Reshaping a nanobody against a nuclear transport factor 2 family protein

Our target is a nuclear transport factor 2 family protein from Cellvibrionaceae, or possibly one domain of it: MTPQALVELVTSFYHLFESGNAEAAADLLSEDIEWHNPMPEQIPFGGEYRGRAAVIAYWTELMAALEMGPMEVDQMVAQDDTVVVVGRESSTARSTGKEYQIHWVHLYKITDGKIVYVREYNHTAAMLQAFV

Our starting binder is a nanobody of 117 residues: QVQLQESGGGLVQAGGSLRLSCKASGIIFDILSVTWYRQAPGKERELVALILKSGHTVTVDSVKGRFTISRDNVQNTVYLEMNNLKPEDTAVYYCNAWDQEEFEDYWGQGTQVTVSS

A model of the two together, with the target as the first chain:
């Protein structure tokens, strides 16, 4: 895939996810998808997930814990099999009603036209303040 | 006014083939990503295949090797070629076009595909 095609695939993934088409978004993932979102224990989601079903379950936990604002993508960089996305979000922890605002990075690896690896890099200190 | 028109559905015997078309009007077609979805009675709509504006394709595992998505930017048309059809492929098939720059979704009205055993 060209760098442009990689960026387009990841952009379509975000679109499907944000439009409420979680199952369609999961179809862009490989069956053996590895998804990583390290979080401190006070945050009720995150960790490591393997397989589409586990990732969908993680998304369900995420939506149960957060009232999410829209994702804002600032930049995408693609090289070889990798896409790095820099963006922002503002979300509210449902348990406390507290809001956070962060910049984040998502790293994607793509093989045979499917996402095979995701790692989220979040400003977890800022997020933690909303959960305590 | 953007319009998507599906065609090519119908009744076919198991093992047979159909070619669906999704023709777009009222928009610059080569900037669109196009997705075929299907919805069987009593089931949720599911993605079948996606073609990006670059021409890269994604096909779900259940139809991989049997269905092929392609686009013709001169004819403003996306095709879904369906081979070795099975009764479980019976559904209404919808095309969706997405403009990544304007963040707009457009939907067709759907075309029925019925595969008899």

Numbering runs sequentially along each chain, with no antibody scheme. Nothing here has been tested at the bench: the structures and all effects on binding come from a model.

The site is mostly helical. One stretch of the target presents Ala5, Glu8, Leu9, Thr11, Ser12 and His15, with Met1 in a loop nearby. The binder's CDR2 gathers around target Glu8, while its CDR3 covers target Thr11 to His15. To one side, binder framework residues Leu47 and Val60 rest on target Ala24 and Asp27, and binder Asp61 forms salt bridges with target Arg52 and Lys114. We compare each candidate with the parent sequence, meaning the best design so far.

We begin with Ser54Tyr in CDR2 and Trp98Tyr in CDR3, a pair predicted to destabilize the complex. In the parent sequence, Ser54 hydrogen bonds to target Glu8 through both backbone and side chain. Trp98 lies across target Thr11, Ser12 and His15, and hydrogen bonds to that histidine. The model cannot place this candidate reliably, so we have no new contacts to read. Tyrosine may be too large at one position or too small at the other.

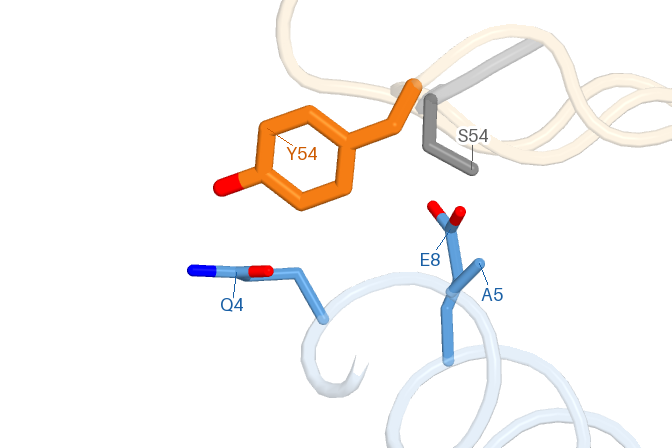
Ser54Tyr near target Gln4, Ala5 and Glu8, with the old side chain in gray, the new one in orange and the target's residues in blue. Only one of the repeated predictions is pictured each time, with dashes for its possible hydrogen bonds; the text goes by what most predictions agree on, which may be fewer bonds.

Next come Leu52His in CDR2 and Gln100Thr in CDR3, and the calculation strongly disfavors them. Leu52 normally nestles against target Glu8 and Leu9, and Gln100 against target Thr11. No dependable binding mode emerges. A polar ring may be a poor substitute for leucine beside another leucine, and threonine has less reach than glutamine, but we cannot separate the two effects.

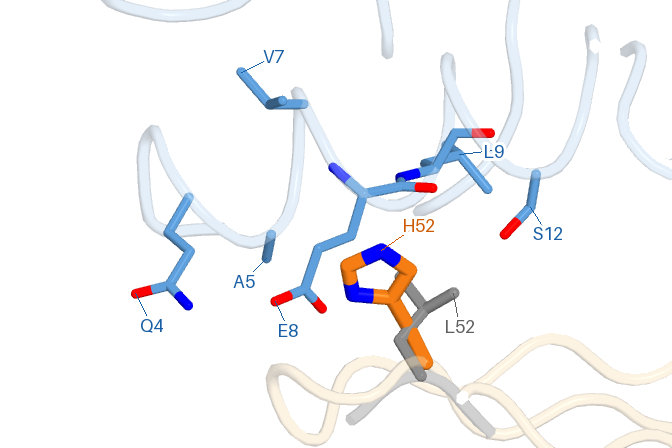
Leu52His, laid onto the earlier design's pose, with target Glu8, Leu9 and Ser12.

Ser54Lys together with Gln100Lys is expected to hurt. A lysine near target Glu8 sounds attractive on charge alone, yet the docking becomes uncertain. Perhaps a long, flexible side chain cannot reproduce serine's short-range hydrogen bond, though the second lysine, replacing the glutamine against target Thr11, could equally be responsible.

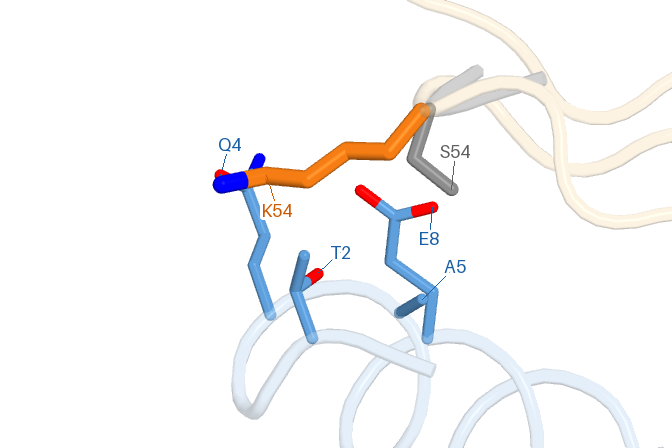
Ser54Lys, laid onto the earlier design's pose, near target Gln4, Ala5 and Glu8.

The candidate with Ser54Gly and Trp98His is inferior by the score. Glycine removes the hydroxyl that bonds to target Glu8, and histidine offers a much smaller ring to target Thr11, Ser12 and His15. Both changes take material away, which may explain why the model finds no convincing placement.

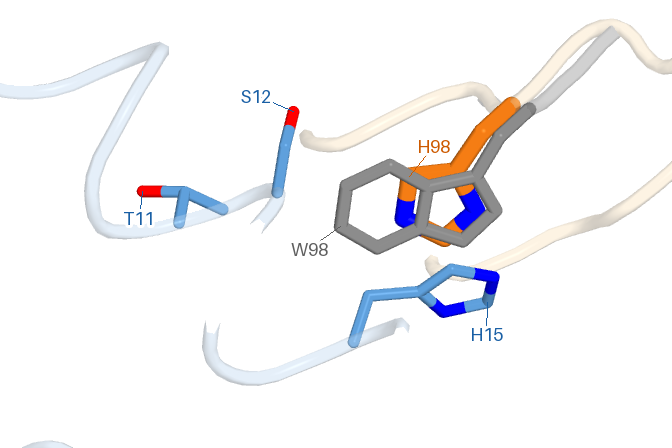
Trp98His beside target Thr11, Ser12 and His15.

Now take Leu50Arg in CDR2, which is predicted to destabilize the complex severely. Leu50 sits against target Leu28, a simple hydrophobic contact. With arginine the binding mode is unresolved. Since this change stands alone, we can blame it, and a reasonable inference is that a long, charged side chain does not fit a spot suited to leucine.

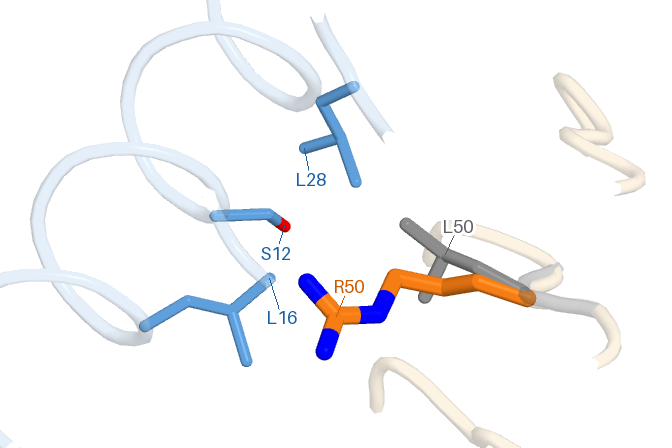
Leu50Arg, laid onto the earlier design's pose, among target Ser12, Leu16 and Leu28.

Leu50Phe, combined with Asp105Asn in CDR3, is expected to hurt a great deal. Phenylalanine keeps the position facing target Leu28 hydrophobic but adds bulk, while asparagine removes the charge from a residue that hydrogen bonds to target His15. Again there is no trustworthy pose. Limited room at position 50 would account for both arginine and phenylalanine, although here the lost charge may also matter.

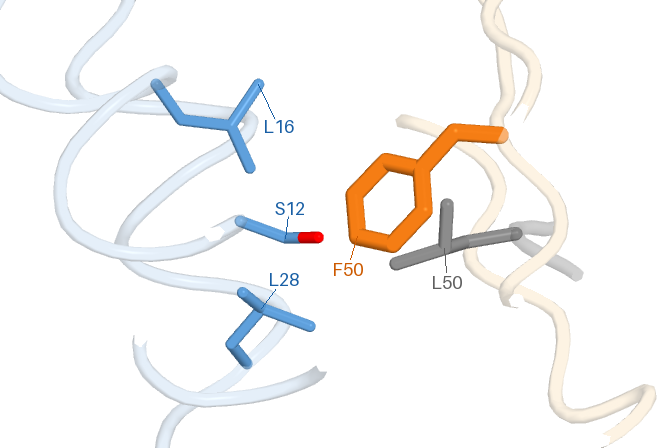
Leu50Phe among target Ser12, Leu16 and Leu28.

We turn to Ser33Thr in CDR1 and Lys53Pro in CDR2, which the calculation strongly favors. Threonine only grazes target Ser12, as serine did, and proline leans on target Glu8, as lysine did, so these contacts do not explain the gain. Proline restricts the backbone and might hold CDR2 in a useful shape, but neither change is tested alone. Both go into the parent sequence.

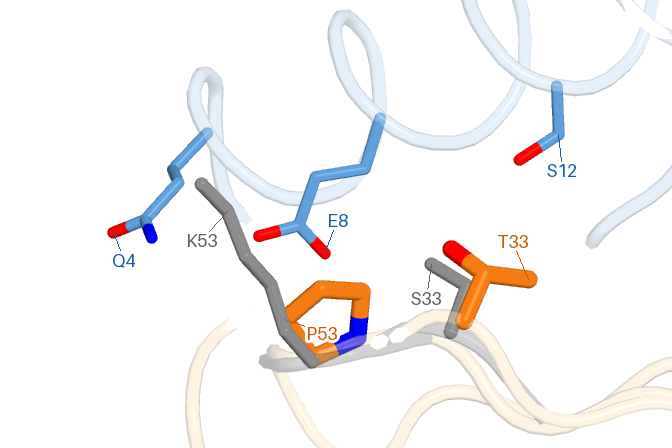
Lys53Pro and Ser33Thr with target Gln4, Glu8 and Ser12.

On this background, Ser54Thr with Val58Arg, both in CDR2, is far inferior by the score. Ser54 now rests against target Ala5 as well as bonding to target Glu8, and Val58 lightly brushes target Leu9, Asp27, Leu28, Gly113 and Lys114. The candidate has no reliable placement. Threonine keeps the hydroxyl, but its extra methyl may crowd the helix, and arginine would bring bulk and positive charge close to the target's lysine.

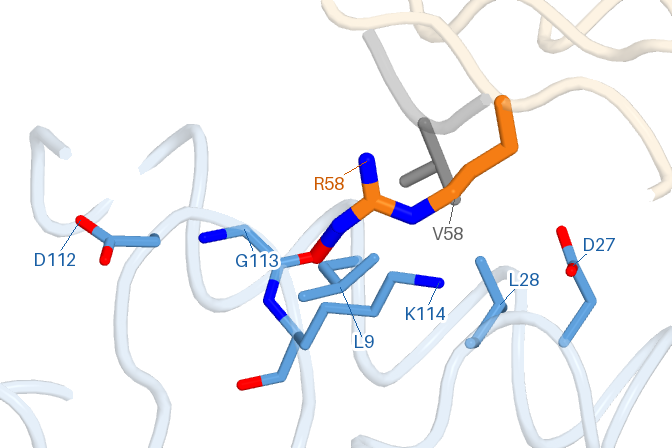
Val58Arg near target Leu9, Asp27, Leu28 and Lys114.

Ser54Asn, by itself, is predicted to destabilize the complex greatly. Asparagine can donate hydrogen bonds, yet the model no longer settles on a pose, so polarity is evidently not enough. The position beside target Ala5 and Glu8 seems to need both a small size and a well-placed hydroxyl, a reading consistent with every replacement we have seen there.

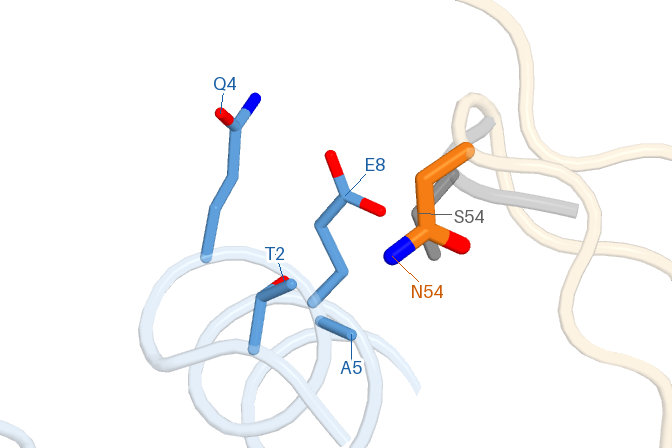
Ser54Asn near target Thr2, Gln4, Ala5 and Glu8.

Two CDR3 changes, Glu102Thr and Asp105Glu, are together expected to help. Position 102 has no lasting contact with the target before or after. Glu105 only skims target His15, where aspartate made a hydrogen bond, and binder Trp98 also loses its hydrogen bond to that histidine. But binder Gln100 now lies against target Glu8 and hydrogen bonds to its backbone and to target Ser12. The benefit may come from the loop settling differently, though we cannot say which change drives it. We carry both forward.

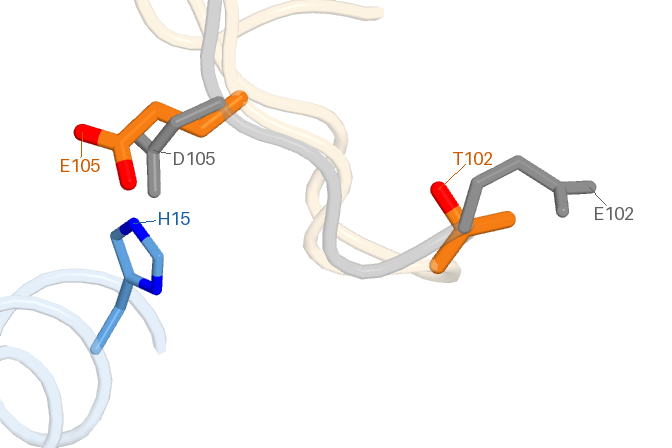
Asp105Glu and Glu102Thr, shown with target His15.

His56Lys in CDR2 with Phe103Met in CDR3 is heavily disfavored by the calculation. In the parent sequence, His56 touches target Met1 and Phe103 covers target Thr11. Each ring gives way to a flexible chain, and the binder's position becomes uncertain. The lysine may also be unwelcome near target Lys114, but the pair leaves the cause open.

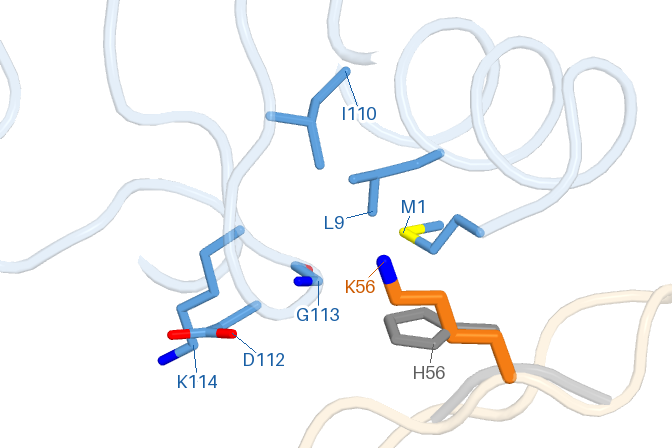
His56Lys, laid onto the earlier design's pose, near target Met1, Gly113 and Lys114.

Ser54Asn returns, now on the current parent sequence, and is far inferior by the score. The serine it replaces still touches target Ala5 and bonds to target Glu8, and once more no credible pose is found. The changes in CDR3 have apparently done nothing to relax this position's demands.

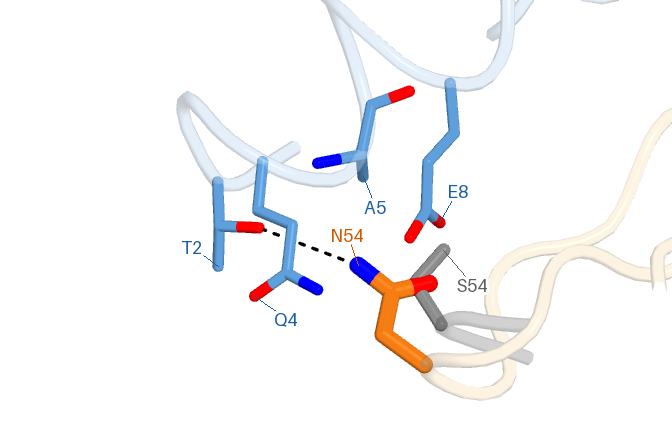
Ser54Asn in the updated binder, with target Thr2, Gln4, Ala5 and Glu8.

The single change His56Asp is predicted to stabilize the complex. Aspartate keeps the contact with target Met1 and adds one with target Ala5, while binder Val58 now presses against target Lys114. A shorter side chain may let CDR2 sit closer. Negative charge may also suit the start of a helix, which would fit the lysine candidate's result, although no salt bridge appears for Asp56. It joins the parent sequence.

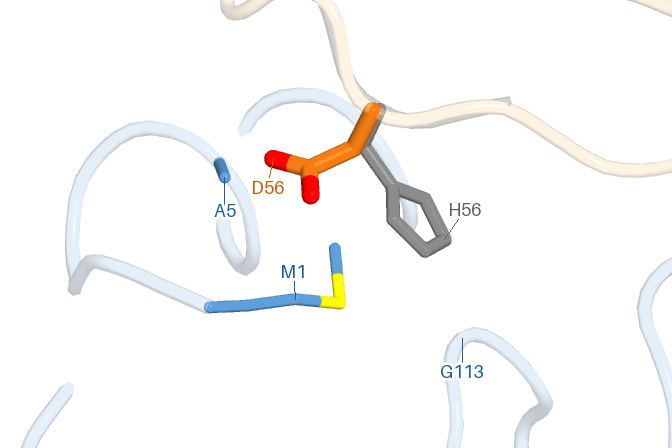
His56Asp with target Met1, Ala5 and Gly113.

Glu105Trp is expected to hurt badly. In the present parent sequence, Glu105 does hydrogen bond to target His15. Tryptophan cannot accept that bond and is much bulkier, and the model cannot dock the result with any certainty. An acidic partner for the histidine seems preferable, in line with the earlier asparagine candidate.

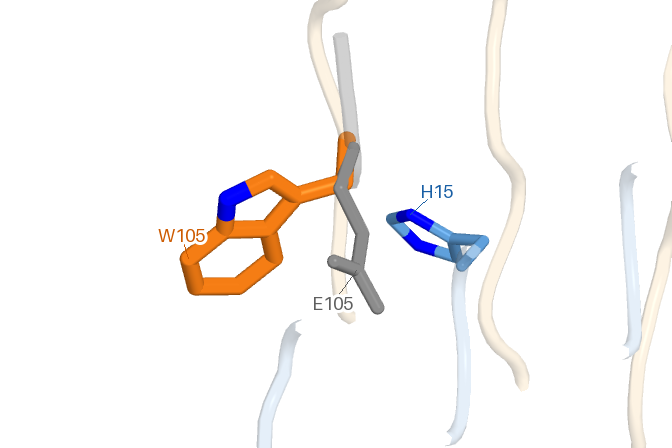
Glu105Trp, laid onto the earlier design's pose, beside target His15.

With Pro53His and Trp98Gln, the calculation disfavors the candidate by a wide margin. Histidine gives up the rigid proline against target Glu8, and glutamine gives up the broad ring over target Thr11, Ser12 and His15. No clear binding mode remains. Every replacement of Trp98 has fared worse, but always alongside another change, so its importance is an inference.

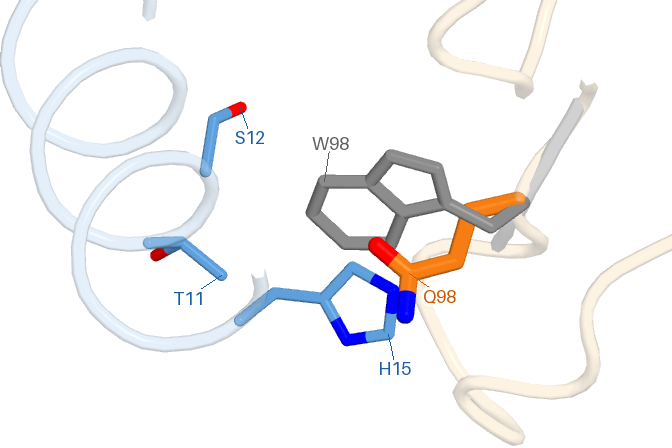
Trp98Gln, laid onto the earlier design's pose, beside target Thr11, Ser12 and His15.

Val58Ile with Gln100Phe is predicted to destabilize the complex substantially. Here we do have new contacts to read. Isoleucine keeps target Leu28 and gains target Leu9, but lets go of target Lys114. Phenylalanine still lies on target Glu8 and Thr11, but cannot make glutamine's hydrogen bonds to the Glu8 backbone and Ser12. Binder Phe103 also loses its contact with target Thr11. The extra hydrophobic surface probably fails to repay those losses, though either change may contribute.

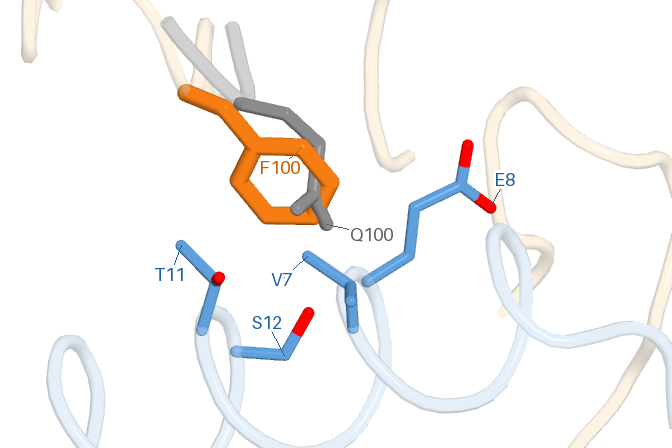
Gln100Phe with target Val7, Glu8, Thr11 and Ser12.

The best design overall therefore carries Ser33Thr, Lys53Pro, His56Asp, Glu102Thr and Asp105Glu. It is far superior to the start by the score, and its interface is modelled with confidence.

Here is its sequence: QVQLQESGGGLVQAGGSLRLSCKASGIIFDILTVTWYRQAPGKERELVALILPSGDTVTVDSVKGRFTISRDNVQNTVYLEMNNLKPEDTAVYYCNAWDQETFEEYWGQGTQVTVSS

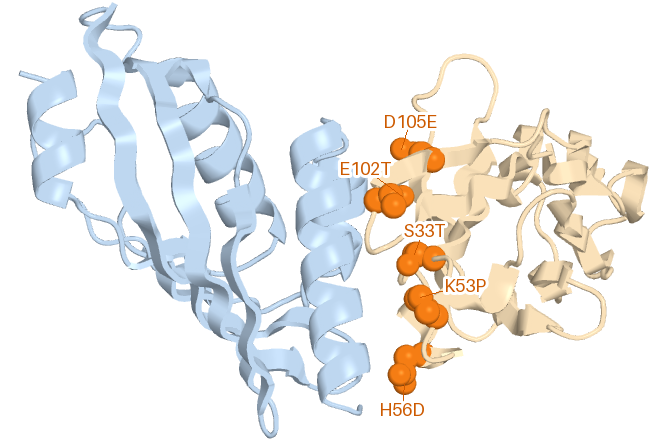
The whole final complex, with the target in pale blue, the binder in pale orange and the side chains that differ from the start as orange spheres.

So what does this target want? Around target Glu8, the predictions favor a compact CDR2, with an aliphatic Leu52, a rigid Pro53 and a small, hydrogen-bonding Ser54, followed by a short, acidic Asp56 against target Met1 and Ala5. Along target Thr11 to His15, they favor the aromatic surfaces of binder Trp98 and Phe103, a Gln100 able to hydrogen bond to the helix, and an acid at position 105. Modest hydrophobic side chains suit binder positions 50 and 58, near target Leu28. The framework contacts, including binder Asp61's salt bridges to target Arg52 and Lys114, persist but were never varied.

The clearest things to avoid, because they are tested alone, are arginine at binder position 50, asparagine at 54 and tryptophan at 105. The paired changes add a more tentative warning against shrinking Trp98, replacing Gln100 or putting long, positive side chains into CDR2. On this helical face, the predictions favor a close fit and well-placed hydrogen bonds over added bulk.